Client: The target is the bacterial PduO protein: MAGRSVPKGYCHEHHQHSGRNALAAARQAADRIGIPMNIAVYDEGANLKAFARMDGALLGSADIAMNKARTAALFGFNTETLYDFVKPGGTSPGFDRTNGGLIVFAGGIPVRDGEGRLIGAVGVSGGAVDQDQAVAQAAVAALA

The starting minibinder is: MTARELLDQVDEYESGDLSLFKEDDKWYLQVGDDVSEVDEKNIYVNEDGNITIEVDGEKITLR

Consultant: All structures and binding outcomes here are predictions, with no measured affinities behind them.

Client: What does F21L/Y28F do? These binder strand residues start with Phe21 against target His12 and Arg20, and Tyr28 against target Val6.

Consultant: Predicted affinity decreases sharply, and the model cannot place the binder reliably. Losing the ring at 21 or the hydroxyl at 28 could be responsible.

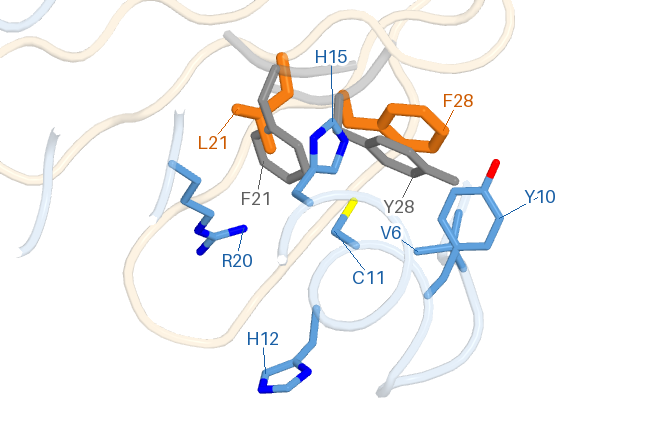
Y28F/F21L near target Val6, Tyr10, His12 and Arg20, with old side chains gray, new ones orange and target residues blue. In every panel, a dashed line is a polar contact in that particular model; the text goes by what most predictions agree on, which may be fewer bonds.

Client: And E12V/D25G/S36Y? In the binder's first strand, Glu12 touches target Leu23 and salt-bridges Arg20. Its loop residue Asp25 makes no lasting contact, and Ser36 grazes target Gly3 and Arg4.

Consultant: Predicted affinity increases, making this the parent sequence. Val12 nestles against target Arg20, Leu23 and Ala50, adding a backbone bond to Lys49 beside the existing one to Phe51. Tyr36 meets target Ser5, while Gly25 stays free. Valine favors strands and plausibly suits this partly nonpolar patch, though no change is isolated.

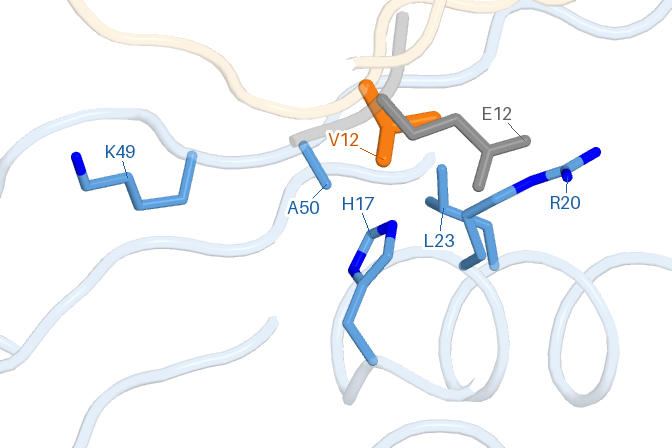
E12V among target His17, Arg20, Leu23, Lys49 and Ala50.

Client: What about E14W/G16Q/F21Y? The binder's first-strand Glu14 touches target Leu23 and Ala52, salt-bridges Arg27, and backbone-bonds Phe51 and Arg53. Loop Gly16 bonds to target Arg27 and Arg53; Phe21 touches target Cys11, His15 and Arg20.

Consultant: The design suffers a large decrease in predicted affinity and has no trustworthy binding position. Tryptophan removes the charge facing target Arg27 and may crowd the paired strands, but the other changes could contribute.

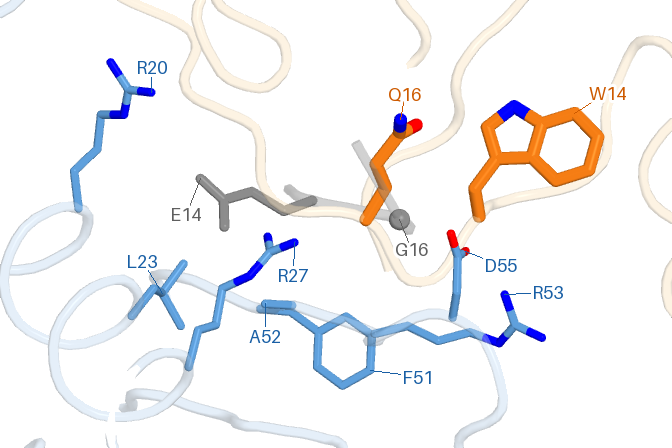
E14W/G16Q laid onto the parent's pose, near target Leu23, Arg27, Phe51 and Arg53.

Client: How does G16L/F21L fare, replacing that same binder glycine and phenylalanine?

Consultant: Predicted affinity decreases steeply, again without a dependable complex. F21L has now accompanied this result twice, suggesting leucine substitutes poorly for the ring, although it never appears alone.

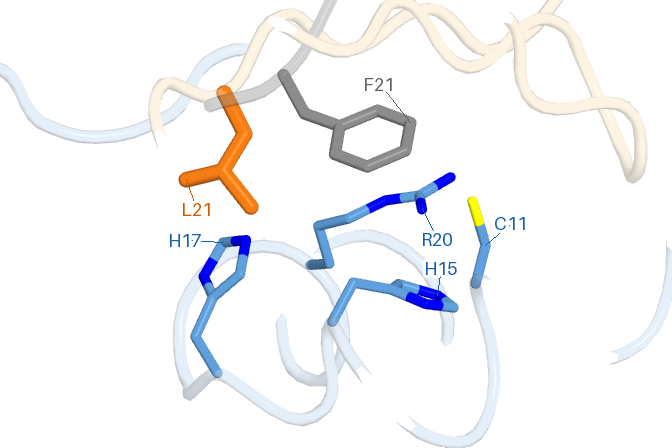
F21L laid onto the parent's pose, beside target Cys11, His15, His17 and Arg20.

Client: Consider E14S/Y36T/R63Q. Binder Glu14 pairs with target Arg27, strand residue Tyr36 rests on target Ser5, and terminal Arg63 brushes target Arg53.

Consultant: Predicted affinity decreases. The binder repositions, Thr36 disengages, and Gln63 makes a backbone hydrogen bond with target Arg53. Ser14 retains the backbone pairing but loses target Leu23 and Arg27, probably because it is short and uncharged.

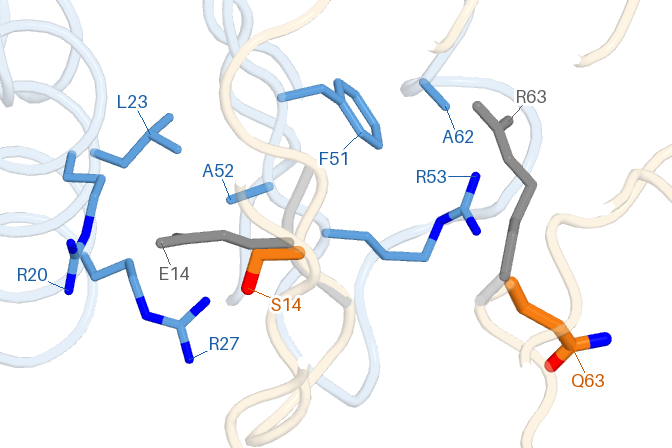
E14S/R63Q near target Leu23, Arg27, Ala52 and Arg53.

Client: And Q9I/V10K? The binder's helical Gln9 has a backbone hydrogen bond with target Lys49, and loop Val10 lies against target Leu48 and Lys49.

Consultant: There is a large decrease in predicted affinity, with no reliable placement. Lys10 would put positive charge beside target Lys49 and remove a compact partner for Leu48. Isoleucine may also suit the helix less well.

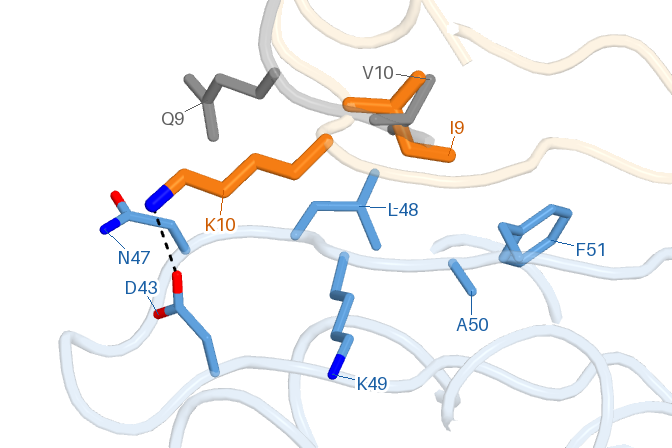
V10K/Q9I near target Asn47, Leu48 and Lys49.

Client: What happens with D56N/T61I? Binder Asp56, in a loop, touches target Ala2; Thr61, in the last strand, has no persistent contact.

Consultant: Predicted affinity increases, and both changes enter the parent sequence. Asn56 only skims target Ala2 and Gly3, and Ile61 stays off the interface. Elsewhere, binder Val12 gains target His17 and binder Glu37 salt-bridges target Arg4. The changed residues' own contacts do not explain the gain.

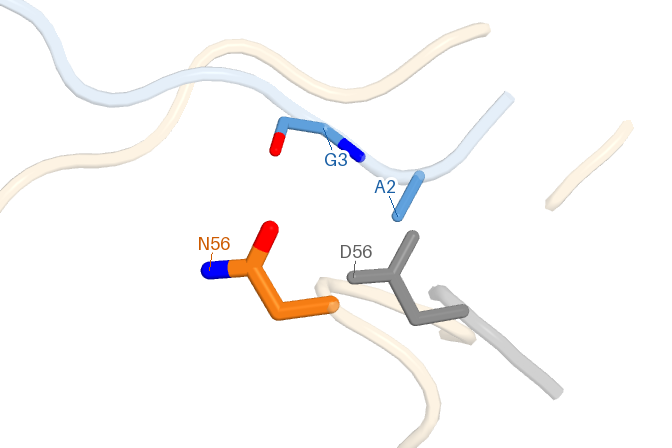
D56N beside target Ala2 and Gly3.

Client: How about G16Q/K22Q/E23Q? Binder Gly16 bonds to target Arg27 and Arg53. In the binder's second strand, Lys22 grazes target His17 and Glu23 hydrogen-bonds target His15.

Consultant: This design decreases predicted affinity. Gln16 preserves the backbone bonds, Gln22 gains one with target His17, and Gln23 moves from target His15 to His17. Losing the His15 bond may matter, but the cause is unclear.

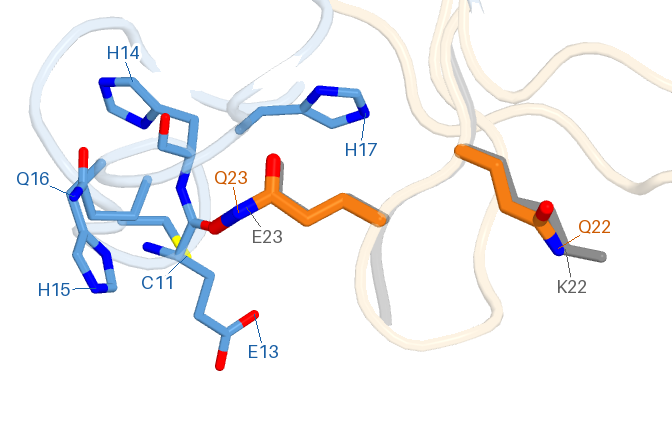
E23Q/K22Q near target His14, His15, Gln16 and His17.

Client: What of L6W/Q9V, in the binder's helix? Leu6 lightly touches target Leu48 and Met66, and Gln9 skims target Leu48 and Lys49.

Consultant: Predicted affinity decreases sharply. Val9 makes a backbone bond with target Lys49, but Trp6 finds no stable contact, and binder Met1 loses target Leu48. Tryptophan may be too bulky here, and valine may weaken the helix.

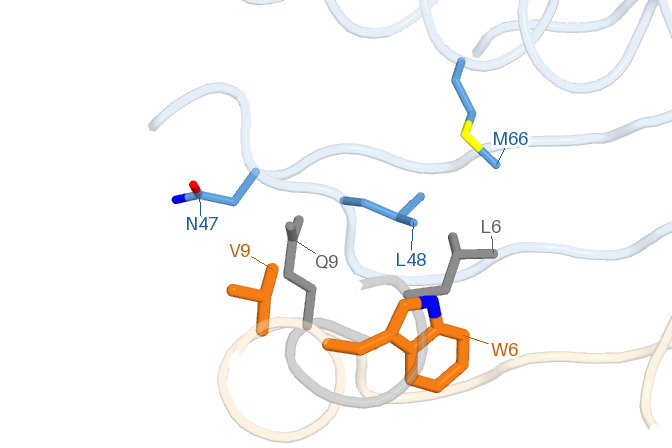
Q9V/L6W near target Asn47, Leu48 and Met66.

Client: And V10I/E14T/Y36V? Binder Val10 contacts target Leu48 and Lys49, Glu14 reaches target Leu23 and Arg27, and Tyr36 meets target Ser5.

Consultant: A steep decrease in predicted affinity follows. The binder moves; Ile10 keeps valine's partners, while Val36 detaches. Like serine, Thr14 holds the backbone pairing but misses target Leu23 and Arg27, suggesting that pairing alone is insufficient.

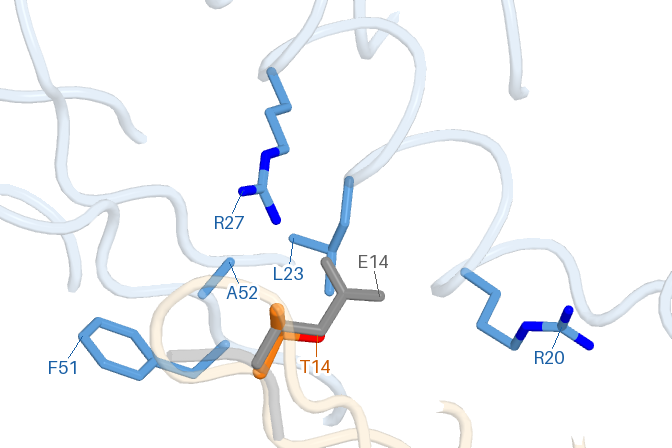
E14T near target Leu23, Arg27, Phe51 and Ala52.

Client: What does E14M/F21Y give? Binder Glu14 has those same partners, and Phe21 sits against target Cys11 and Arg20.

Consultant: Predicted affinity decreases greatly. Met14 retains target Leu23, Ala52 and the backbone bonds, losing only the Arg27 salt bridge. Tyr21 touches target His12 and Arg20, and binder Val35 releases target Val6. Charge at 14 probably matters beyond length, though the added hydroxyl at 21 may share the cost.

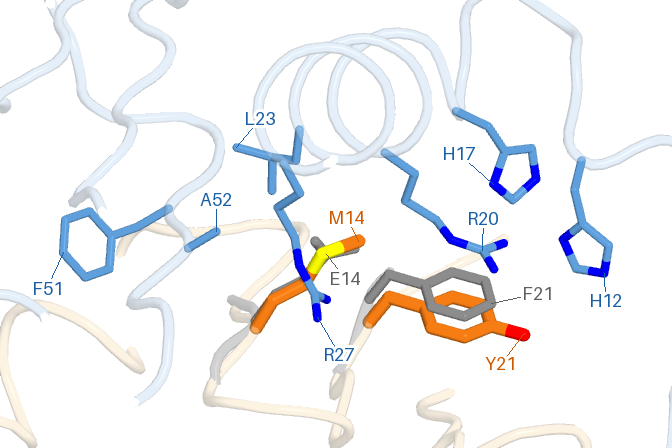
E14M/F21Y near target His12, Arg20, Leu23 and Arg27.

Client: And E14R/F21Y, at the same binder positions facing target Arg27 and Arg20?

Consultant: Here too, predicted affinity decreases sharply. The binder relocates, leaving Arg14 just a backbone bond with target Arg53, while Tyr21 meets target Arg20 and Ala50. Binder Asp17 takes over target Arg27, consistent with that arginine repelling Arg14 and preferring an acid.

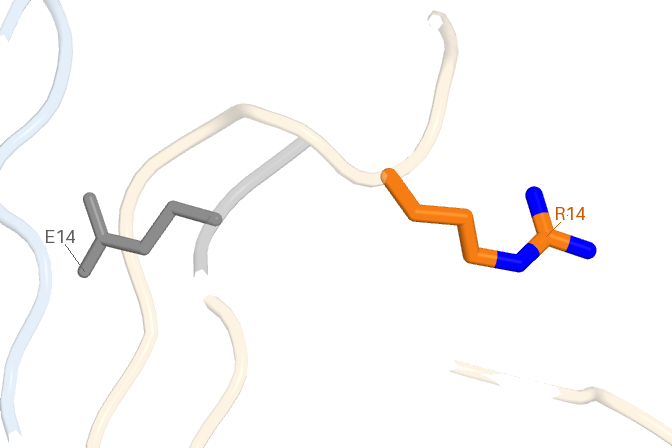
E14R with the old binder laid onto the new pose, where no target residue is near enough to draw.

Client: How does L6M/N56Q do? The binder's helical Leu6 only brushes target Leu48 and Met66, and loop Asn56 skims target Ala2 and Gly3.

Consultant: Predicted affinity increases, so this becomes the parent sequence. Met6 settles against target Leu48, Phe51 and Met66, whereas Gln56 merely grazes the target's N-terminus. Flexible methionine plausibly fits this hydrophobic patch better than branched leucine or bulky tryptophan, although Gln56 may contribute.

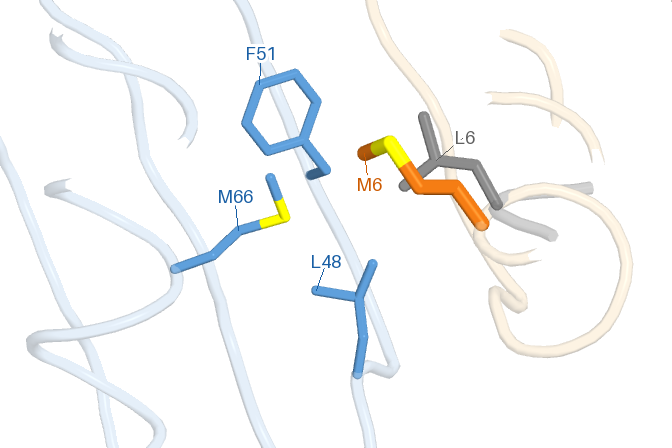
L6M with target Leu48, Phe51 and Met66.

Client: What about Y13W/E14F/E37Y? Binder Tyr13 lies on target Phe51, its neighbor Glu14 pairs with target Arg27, and strand residue Glu37 now has no lasting partner.

Consultant: The decrease in predicted affinity is large. In a displaced complex, Trp13 and Phe14 only brush target Arg53, Tyr37 engages target Ser5, and binder Met6 leaves its hydrophobic patch. The larger rings likely disrupt the strand pairing.

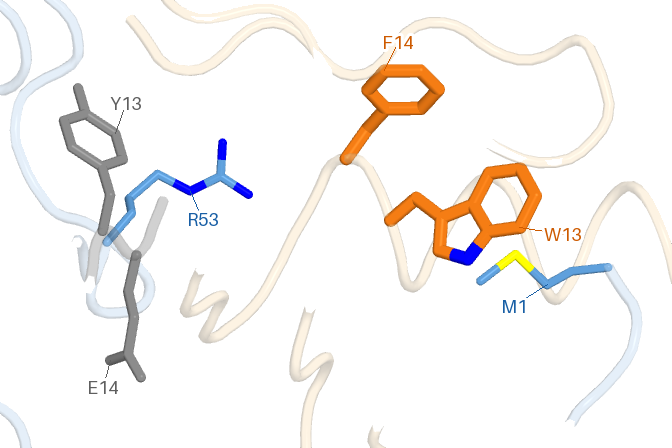
E14F/Y13W with the old binder laid onto the new pose, near target Met1 and Arg53.

Client: And S15Y/F21Q/R63E? Binder Ser15, in the first strand, skims target Arg53, and Arg63 has a backbone bond with it. Phe21 rests against target Tyr10 and Arg20.

Consultant: Predicted affinity decreases. Tyr15 leans on target Arg53, but Glu63 hardly reaches it. Gln21 keeps target Arg20 and loses Tyr10, so the missing aromatic contact is one possible cause.

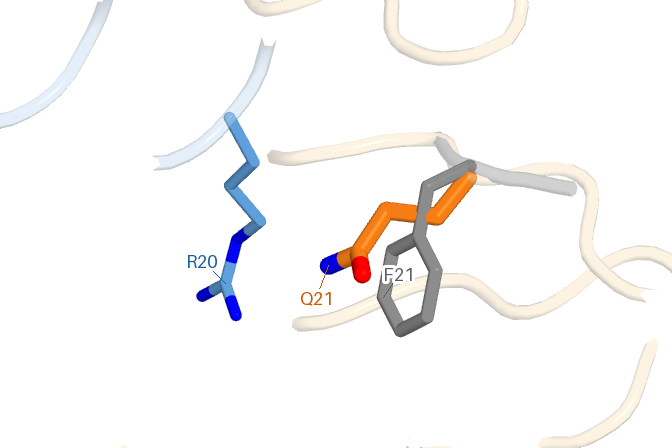
F21Q with the old binder laid onto the new pose, beside target Arg20.

Client: What comes of Y28I/Y36L? Binder Tyr28 touches target Val6 and Tyr10. Tyr36 covers target Met1, Ala2 and Gly3, hydrogen-bonding to their backbone.

Consultant: Predicted affinity is essentially unchanged, and the parent sequence stays. The binder readjusts, and neither new side chain holds the target. The tyrosines' contacts with the target's probably flexible N-terminal stretch may contribute little.

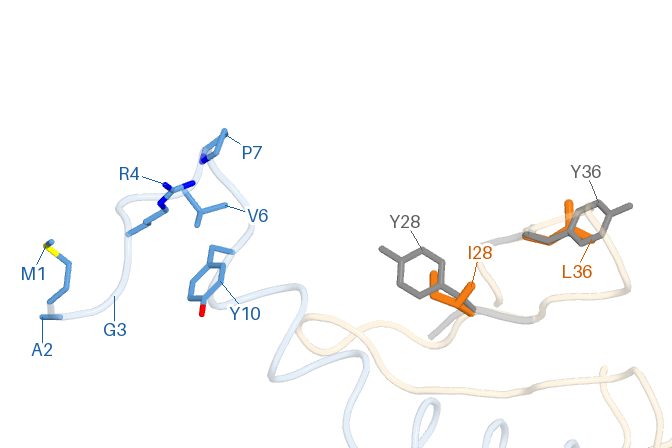
Y36L/Y28I near target Met1, Gly3, Val6 and Tyr10.

Client: And V10S/Y28F/V35K? Binder Val10 lies against target Leu48 and Lys49, while strand residues Tyr28 and Val35 both touch target Val6.

Consultant: Predicted affinity decreases. The binder shifts, Phe28 and Lys35 lose contact, and Ser10 keeps its partners. Since the previous design tolerates losing the target Val6 contacts, serine's smaller nonpolar surface or the new charge at 35 seems a likelier cause.

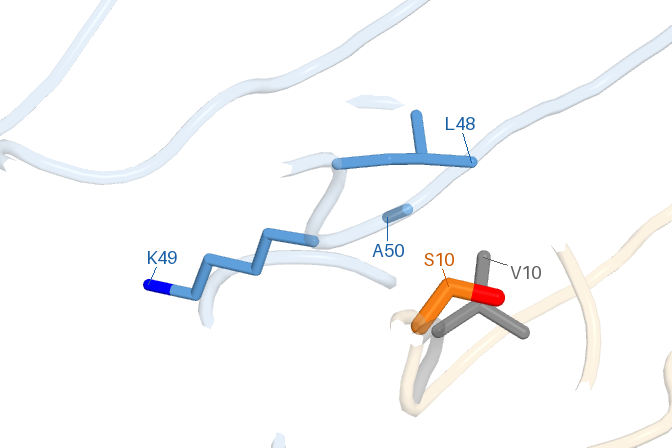
V10S beside target Leu48, Lys49 and Ala50.

Client: Which design is best overall?

Consultant: The parent sequence carrying L6M/E12V/D25G/S36Y/D56Q/T61I shows a large increase in predicted affinity over the start, with a confidently modelled interface: MTAREMLDQVDVYESGDLSLFKEDGKWYLQVGDDVYEVDEKNIYVNEDGNITIEVQGEKIILR

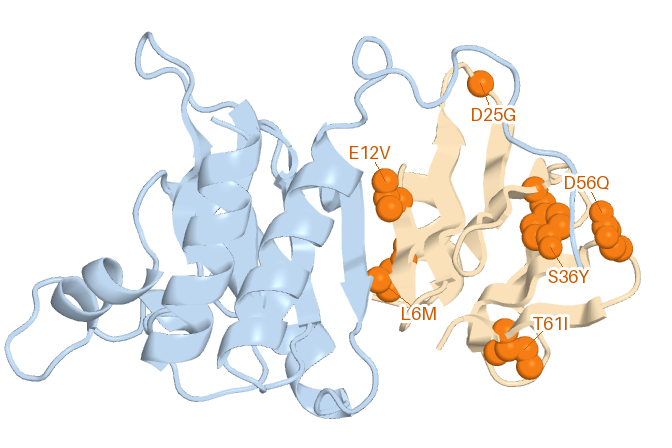
The final complex, with the target pale blue, the binder pale orange and side chains that differ from the start as orange spheres.

Client: What does this target want from a binder?

Consultant: The predictions favor a binder whose residues 11 to 16 pair through their backbone with target Lys49, Phe51 and Arg53. Along that stretch, binder Asp11 salt-bridges target Lys49, Val12 offers a compact nonpolar group to target Leu23 and Ala50, and Tyr13 covers target Phe51. Binder Glu14 supplies an acid for target Arg27, and every design replacing it decreases predicted affinity.

Around this strand, they favor flexible, hydrophobic binder Met6 against target Leu48, Phe51 and Met66, small nonpolar Val10 by target Leu48, and Phe21 against target Tyr10 and Arg20. The binder's tyrosines at 28 and 36 appear replaceable.

They disfavor tryptophan at binder position 6, positive charge at 10 or 14, neutral residues at 14, and replacing Phe21. Because the changes come in groups, each of these preferences remains an inference.